The target was a KTSC domain-containing protein from Sutterella, possibly a single domain of it.

Target sequence: MKRIPIHRGGITSAGYDRTRRWLDVEFDTKRVLRAENVGSEIADRFLHSSAPHEYWKEEIEDVYTVREISAKESDEEKPAAKKSIDDLKRLFGDL

Starting nanobody, numbered sequentially along the chain: QVQLVESGGGLVQPGRSLRLSCAASGYSGTFKRMAWYRQAPGKQRELVASILSTGITDYADSVKGRFTISRDNGKNTVYLQMNSLKPEDTAVYYCNVAPNEYWGQGTQVTVSS

Structure prediction before any mutation:
Amino acid sequence: MKRIPIHRGGITSAGYDRTRRWLDVEFDTKRVLRAENVGSEIADRFLHSSAPHEYWKEEIEDVYTVREISAKESDEEKPAAKKSIDDLKRLFGDL
Amino acid sequence: QVQLVESGGGLVQPGRSLRLSCAASGYSGTFKRMAWYRQAPGKQRELVASILSTGITDYADSVKGRFTISRDNGKNTVYLQMNSLKPEDTAVYYCNVAPNEYWGQGTQVTVSS
Repeated sequence: MKRIPIHRGGITSAGYDRTRRWLDVEFDTKRVLRAENVGSEIADRFLHSSAPHEYWKEEIEDVYTVREISAKESDEEKPAAKKSIDDLKRLFGDL
Repeated sequence: QVQLVESGGGLVQPGRSLRLSCAASGYSGTFKRMAWYRQAPGKQRELVASILSTGITDYADSVKGRFTISRDNGKNTVYLQMNSLKPEDTAVYYCNVAPNEYWGQGTQVTVSS
């Protein structure tokens, strides 16, 4: 899932997967927590909250099933970056 | 010790209504979230509806407009009014509360002609 920047209240980014009903929150500590079975209305209120850490603590953390996810799990929707022959030429010169 | 007791399940014809109830005992506070989940044969358990102590509700897309969740905070009781029932609503319905994530034993709802 793609996360948007938050940079507020100790939260760096957050994202929502409507199909899986996952809300992922990246904290400034680099921990990523996943809240499960979260509806789109709650996710939207969190993502647009002026106080997202307070919203998380009061409305999400103890209310939904939450687990910490790995960096691999949190990054699995990154675009695949393939090195091109041109990129290799820049790294190693004109070969 | 928290105990959850569901009631109101049964066998009904398509298009009819049922009302589920779940009463929580053994908890002195107000649950922040009360919810109904269901599990049909061969499927994973899915959220049907939830309601926060603030009154904010959430529904699965498949039940929006037909089902209504409500709660009585004074009784720690959650209700699910199920209107216009369809065969695909056939499942065991489970009550769930948070914090501390307690589950009921489930009540069978069968919608068949």

Nothing was measured in the laboratory: the structures and the effects of mutations alike are computer predictions.

## Design 1

L52D+D58K had a negative predicted effect, and the nanobody could not be placed reliably on the target. In the parent's CDR2, L52 lay against target I42, and D58 formed a salt bridge with target R21. The mutations put a charge beside a hydrophobic side chain and a lysine opposite an arginine, and either could have been costly.

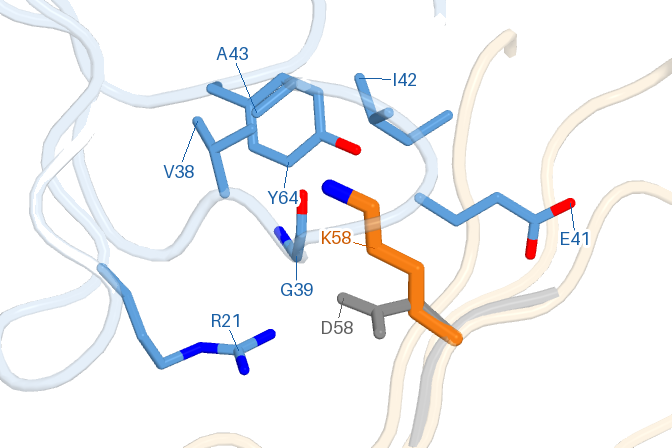
D58K near target R21, G39 and E41, with the old side chain in gray, the new one in orange and target residues in blue. Each close-up shows one of several predicted models, with close polar atoms joined by dashes; the discussion ignores those that don't recur across predictions.

## Design 2

For D58W+A98F, the predicted effect was negative, with no dependable pose. Tryptophan could not replace the charge pairing of D58 with target R21. In CDR3, phenylalanine may have been too bulky for the spot where A98 met target V63.

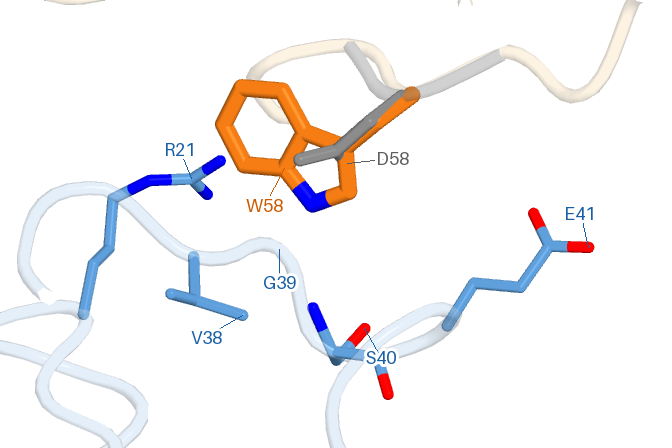
D58W near target R21, V38 and G39.

## Design 3

D58E+E101G was predicted to be neutral. The longer glutamate kept the salt bridge to target R21 and also rested against target G39, suggesting that either acid suited position 58. Glycine gave up the hydrogen bond from CDR3 residue E101 to target T65, which therefore appeared dispensable. The parent was retained.

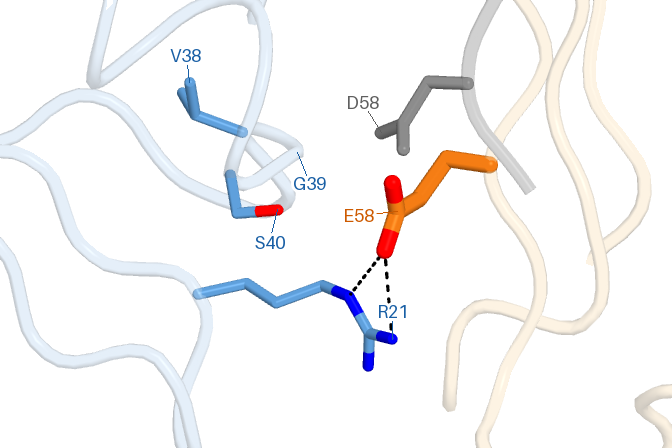
D58E beside target R21 and G39.

## Design 4

Y59T+A98N+P99K produced a large positive predicted effect and became the parent. In CDR3, P99 had simply rested on target D62. K99 formed a salt bridge with that residue, packed against both it and target Y64, and used its main chain to hydrogen-bond with target T65 and the backbone of target V63. Lysine offers a positive charge and a backbone NH, both missing from proline, which plausibly suited this acidic helix end.

N98 only grazed target D62 and V63. In CDR2, T59 made a main-chain hydrogen bond to target R21, where Y59 had had no stable contact. Nanobody D58 also packed against that arginine, while E101 lost its bond to target T65. K99 was the likeliest contributor, although it was not tested alone.

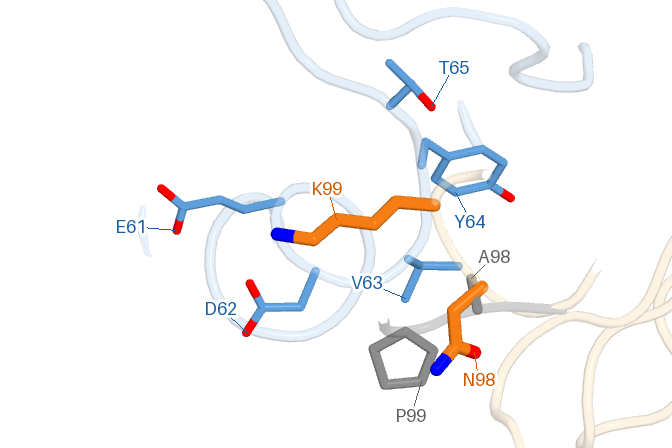
P99K and A98N beside target D62, V63, Y64 and T65.

## Design 5

The predicted effect of R33I+L52A was strongly negative, and the pose became uncertain. R33 in CDR1 had lain across target V63 and Y64, while L52 had covered target I42. Both replacements were hydrophobic but shorter, so they may have left this nonpolar surface poorly filled.

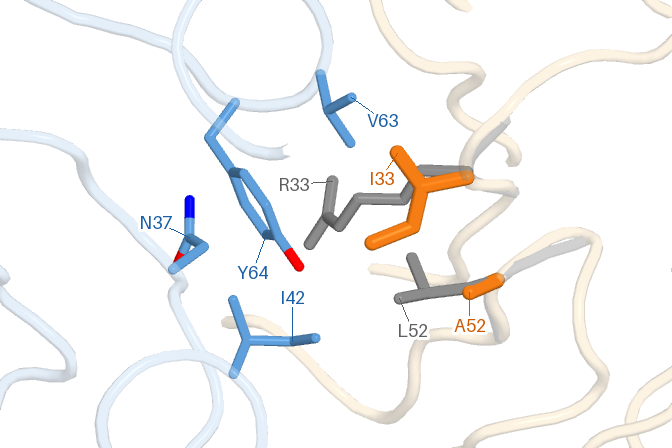
R33I and L52A near target I42, V63 and Y64.

## Design 6

T59Y+N98G left the prediction essentially unchanged, and the parent stayed. Tyrosine made the same main-chain hydrogen bond to target R21 as threonine, and glycine shed only the faint contacts of N98. Nanobody K99 exchanged its backbone bond with target V63 for a bond to the backbone of target E61. Since T59 and N98 could be replaced together, the earlier gain probably owed most to K99.

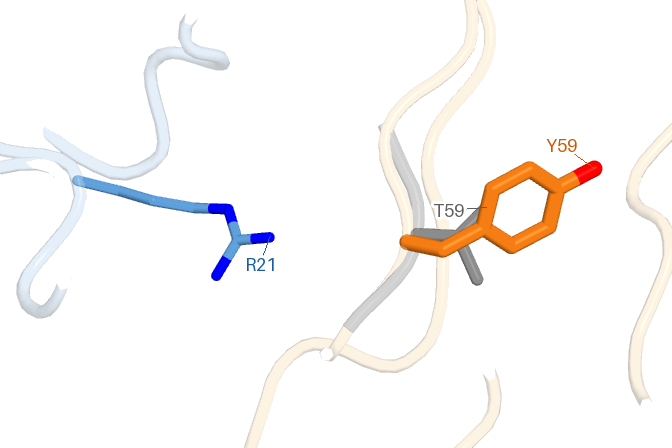
T59Y beside target R21.

## Design 7

With K32Y+K99L came a large negative predicted effect and no reliable placement. K32 in CDR1 had touched target V63 and donated a hydrogen bond to the backbone of target E58, and K99 had paired with target D62. Tyrosine and leucine could still offer packing, but losing two positive charges beside an acidic helix was a likely penalty.

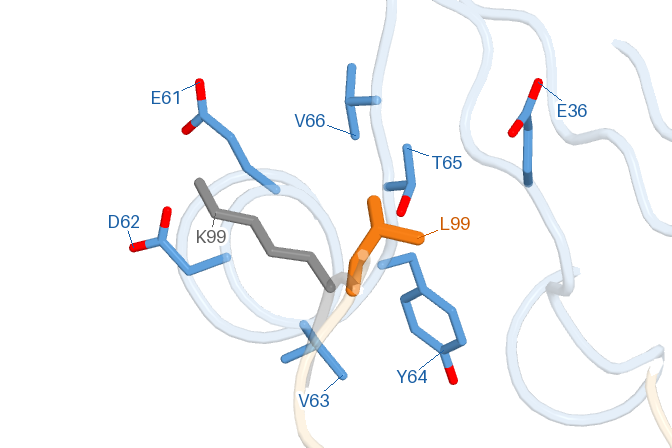
K99L near target D62, V63 and Y64.

## Design 8

T59L+K99W was also strongly negative in the prediction, which settled on no clear pose. The bond from T59 to target R21 used the main chain, so leucine could in principle have kept it. The more evident loss was the salt bridge from K99 to target D62, which a bulky, neutral tryptophan could not form.

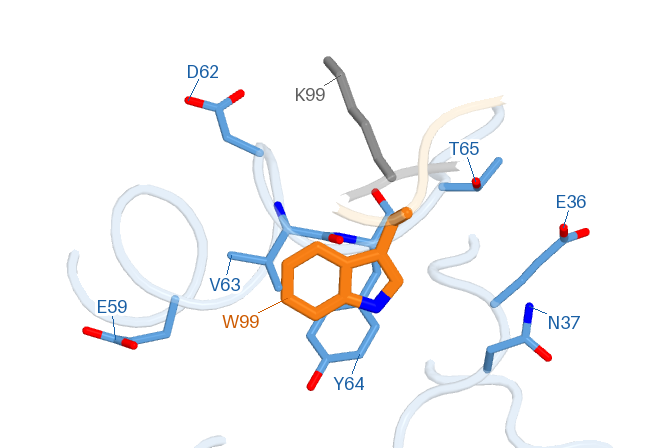
K99W near target D62, Y64 and T65.

## Design 9

I56S+D58N+K99P had a large negative predicted effect, leaving the binding mode unresolved. Serine removed much of the CDR2 side chain that had packed on target E41. Asparagine kept the shape of D58 but not the charge that attracted target R21. Proline removed both the charge and the backbone NH of K99. With so much altered, no single mutation could be blamed.

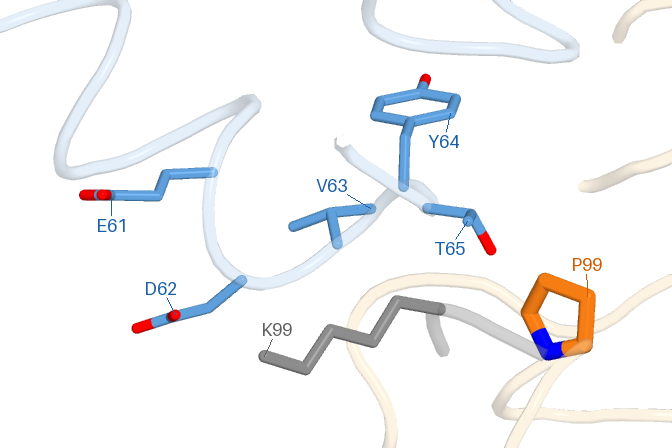
K99P near target D62, V63 and T65.

## Design 10

For L52E+I56S, the predicted effect was strongly negative and no trustworthy pose emerged. L52 and I56 had presented a hydrophobic face to target I42 and E41, neighbors on a helix. Polar replacements probably weakened that packing, and the new glutamate may also have been repelled by target E41.

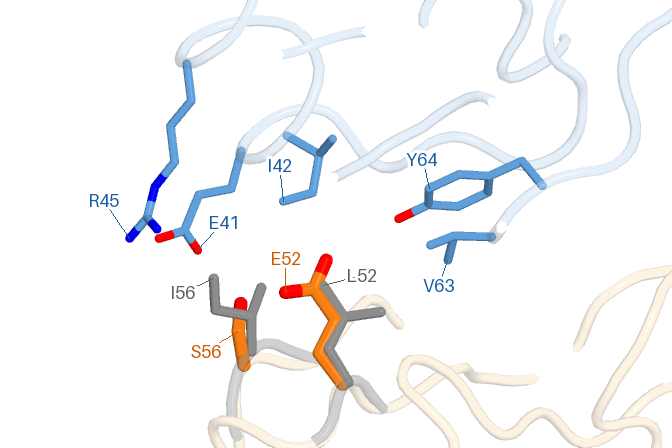
L52E and I56S near target E41, I42 and R45.

## Design 11

R33I+T59D gave a large negative predicted effect. I33 still packed on target V63 and Y64, as arginine had, and nanobody D59 kept the main-chain bond to target R21. A close approach of like charges, between framework K64 and target R18, even disappeared. These contacts did not explain the decline.

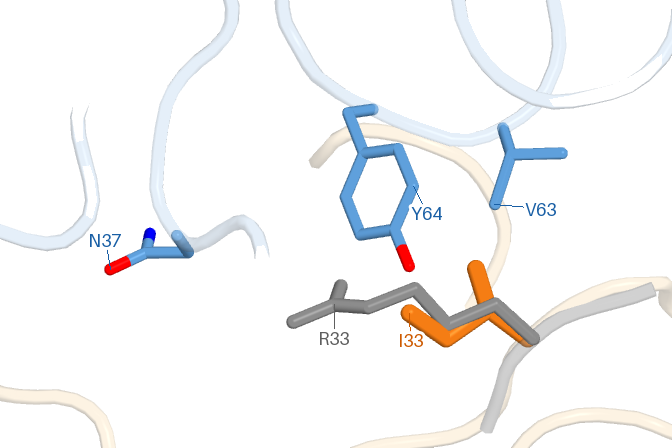
R33I beside target N37, V63 and Y64.

## Design 12

The predicted effect of R33Q+D58G was strongly negative, with the nanobody's position left in doubt. Glutamine was shorter than the arginine that had spanned target V63 and Y64, and it was uncharged. Glycine had no side chain to replace the salt bridge of D58 with target R21 or its packing on that residue and target G39. Either loss might have mattered.

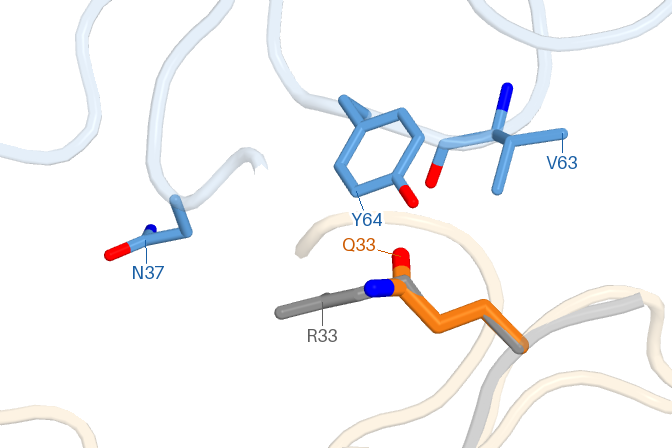
R33Q near target N37, V63 and Y64.

## Design 13

T54D+T59Y had a positive predicted effect and was carried forward as the parent. T54 in CDR2 had made no lasting contact, whereas D54 formed a salt bridge with target R45, on the same helix as target I42. Y59 preserved the main-chain bond to target R21. Elsewhere, nanobody K32 gained a salt bridge with target E59, and D58 lost contact with target G39. Because T59Y had been part of the neutral design 6, the new acid was the more plausible source of the gain.

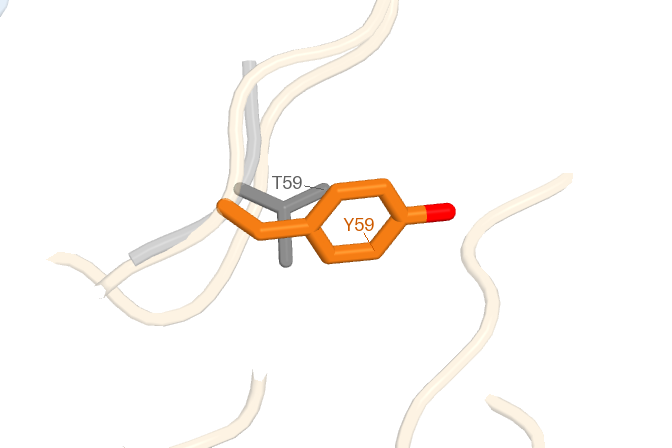
T59Y, with no target residue close enough to be drawn.

## Design 14

L52A+N98R+K99I yielded a large negative predicted effect and no credible pose. Alanine reduced the surface available to target I42, and isoleucine could not reproduce the salt bridge from K99 to target D62. Arginine at position 98, where asparagine had hardly reached the target, did not rescue the design. This suggested that a nearby positive charge was not enough to offset those losses.

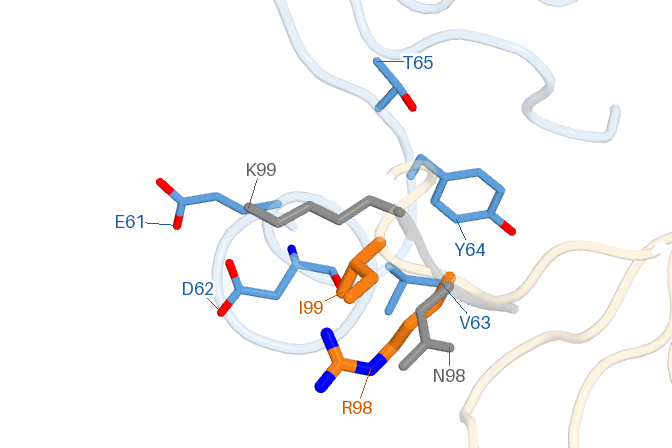
K99I and N98R near target D62, V63 and Y64.

## Design 15

For K32R+T57I the predicted effect was positive, and this design became the parent. R32 kept the lysine's salt bridge with target E59 and its packing on target V63. Position 57 in CDR2 had no persistent target contact as either threonine or isoleucine.

The differences lay elsewhere. Framework L47 packed on target N37 as framework Y37 lost a hydrogen bond to it. Nanobody D58 regained contact with target G39, and K99 bonded to the backbone of target E61. A small adjustment of the whole interface was possible, but the contacts did not reveal which mutation helped.

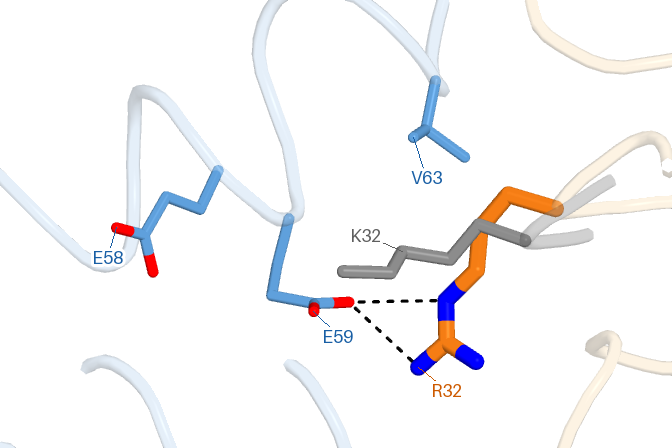
K32R beside target E58, E59 and V63.

## Design 16

R32G+N98A had a strongly negative predicted effect, and the pose was no longer well defined. Glycine removed the side chain that had paired with target E59 and packed on target V63. N98 had contributed little contact, and alanine had occupied that position in the starting design, so R32G was the likelier cause.

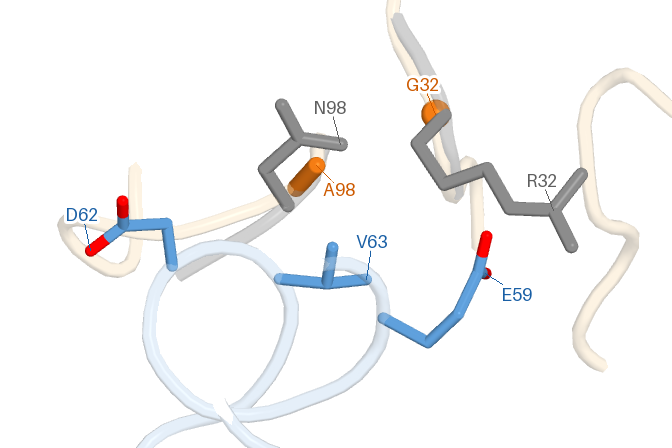
R32G and N98A near target E59, D62 and V63.

## What the predictions favored

Design 15 was the best overall, with a confidently modelled interface and a large predicted improvement over the start. It carried K32R+T54D+T57I+A98N+P99K, with position 59 restored to tyrosine.

Final sequence: QVQLVESGGGLVQPGRSLRLSCAASGYSGTFRRMAWYRQAPGKQRELVASILSDGIIDYADSVKGRFTISRDNGKNTVYLQMNSLKPEDTAVYYCNVNKNEYWGQGTQVTVSS

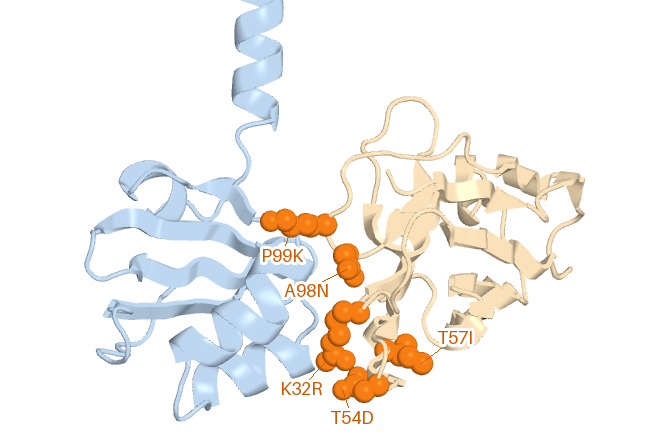
The final complex, with the target in pale blue, the nanobody in pale orange and side chains that differ from the start as orange spheres.

The predictions favored long, positively charged side chains along the target's acidic helix. Lysine at nanobody position 99 paired with target D62 and added backbone hydrogen bonding, while arginine or lysine at 32 paired with target E59. Nanobody R33 covered target V63 and Y64 and, in the final model, bonded to the backbone of target N37.

In CDR2, they favored hydrophobic L52 and I56 against target I42 and E41, and an acid at 58 facing target R21. Framework D61 formed a further salt bridge with target R18 in the final model. Aspartate at nanobody position 54 accompanied a gain, although its bridge to target R45 was not among the final contacts. Position 59 accepted threonine or tyrosine, and glycine appeared tolerable at 98 and 101.

The changes to avoid were removing the charge at nanobody positions 32, 33, 58 or 99, making 52 or 56 small or polar, and perhaps placing a bulky residue at 98. Each was tested only alongside other mutations, so these preferences remained inferences from computed outcomes.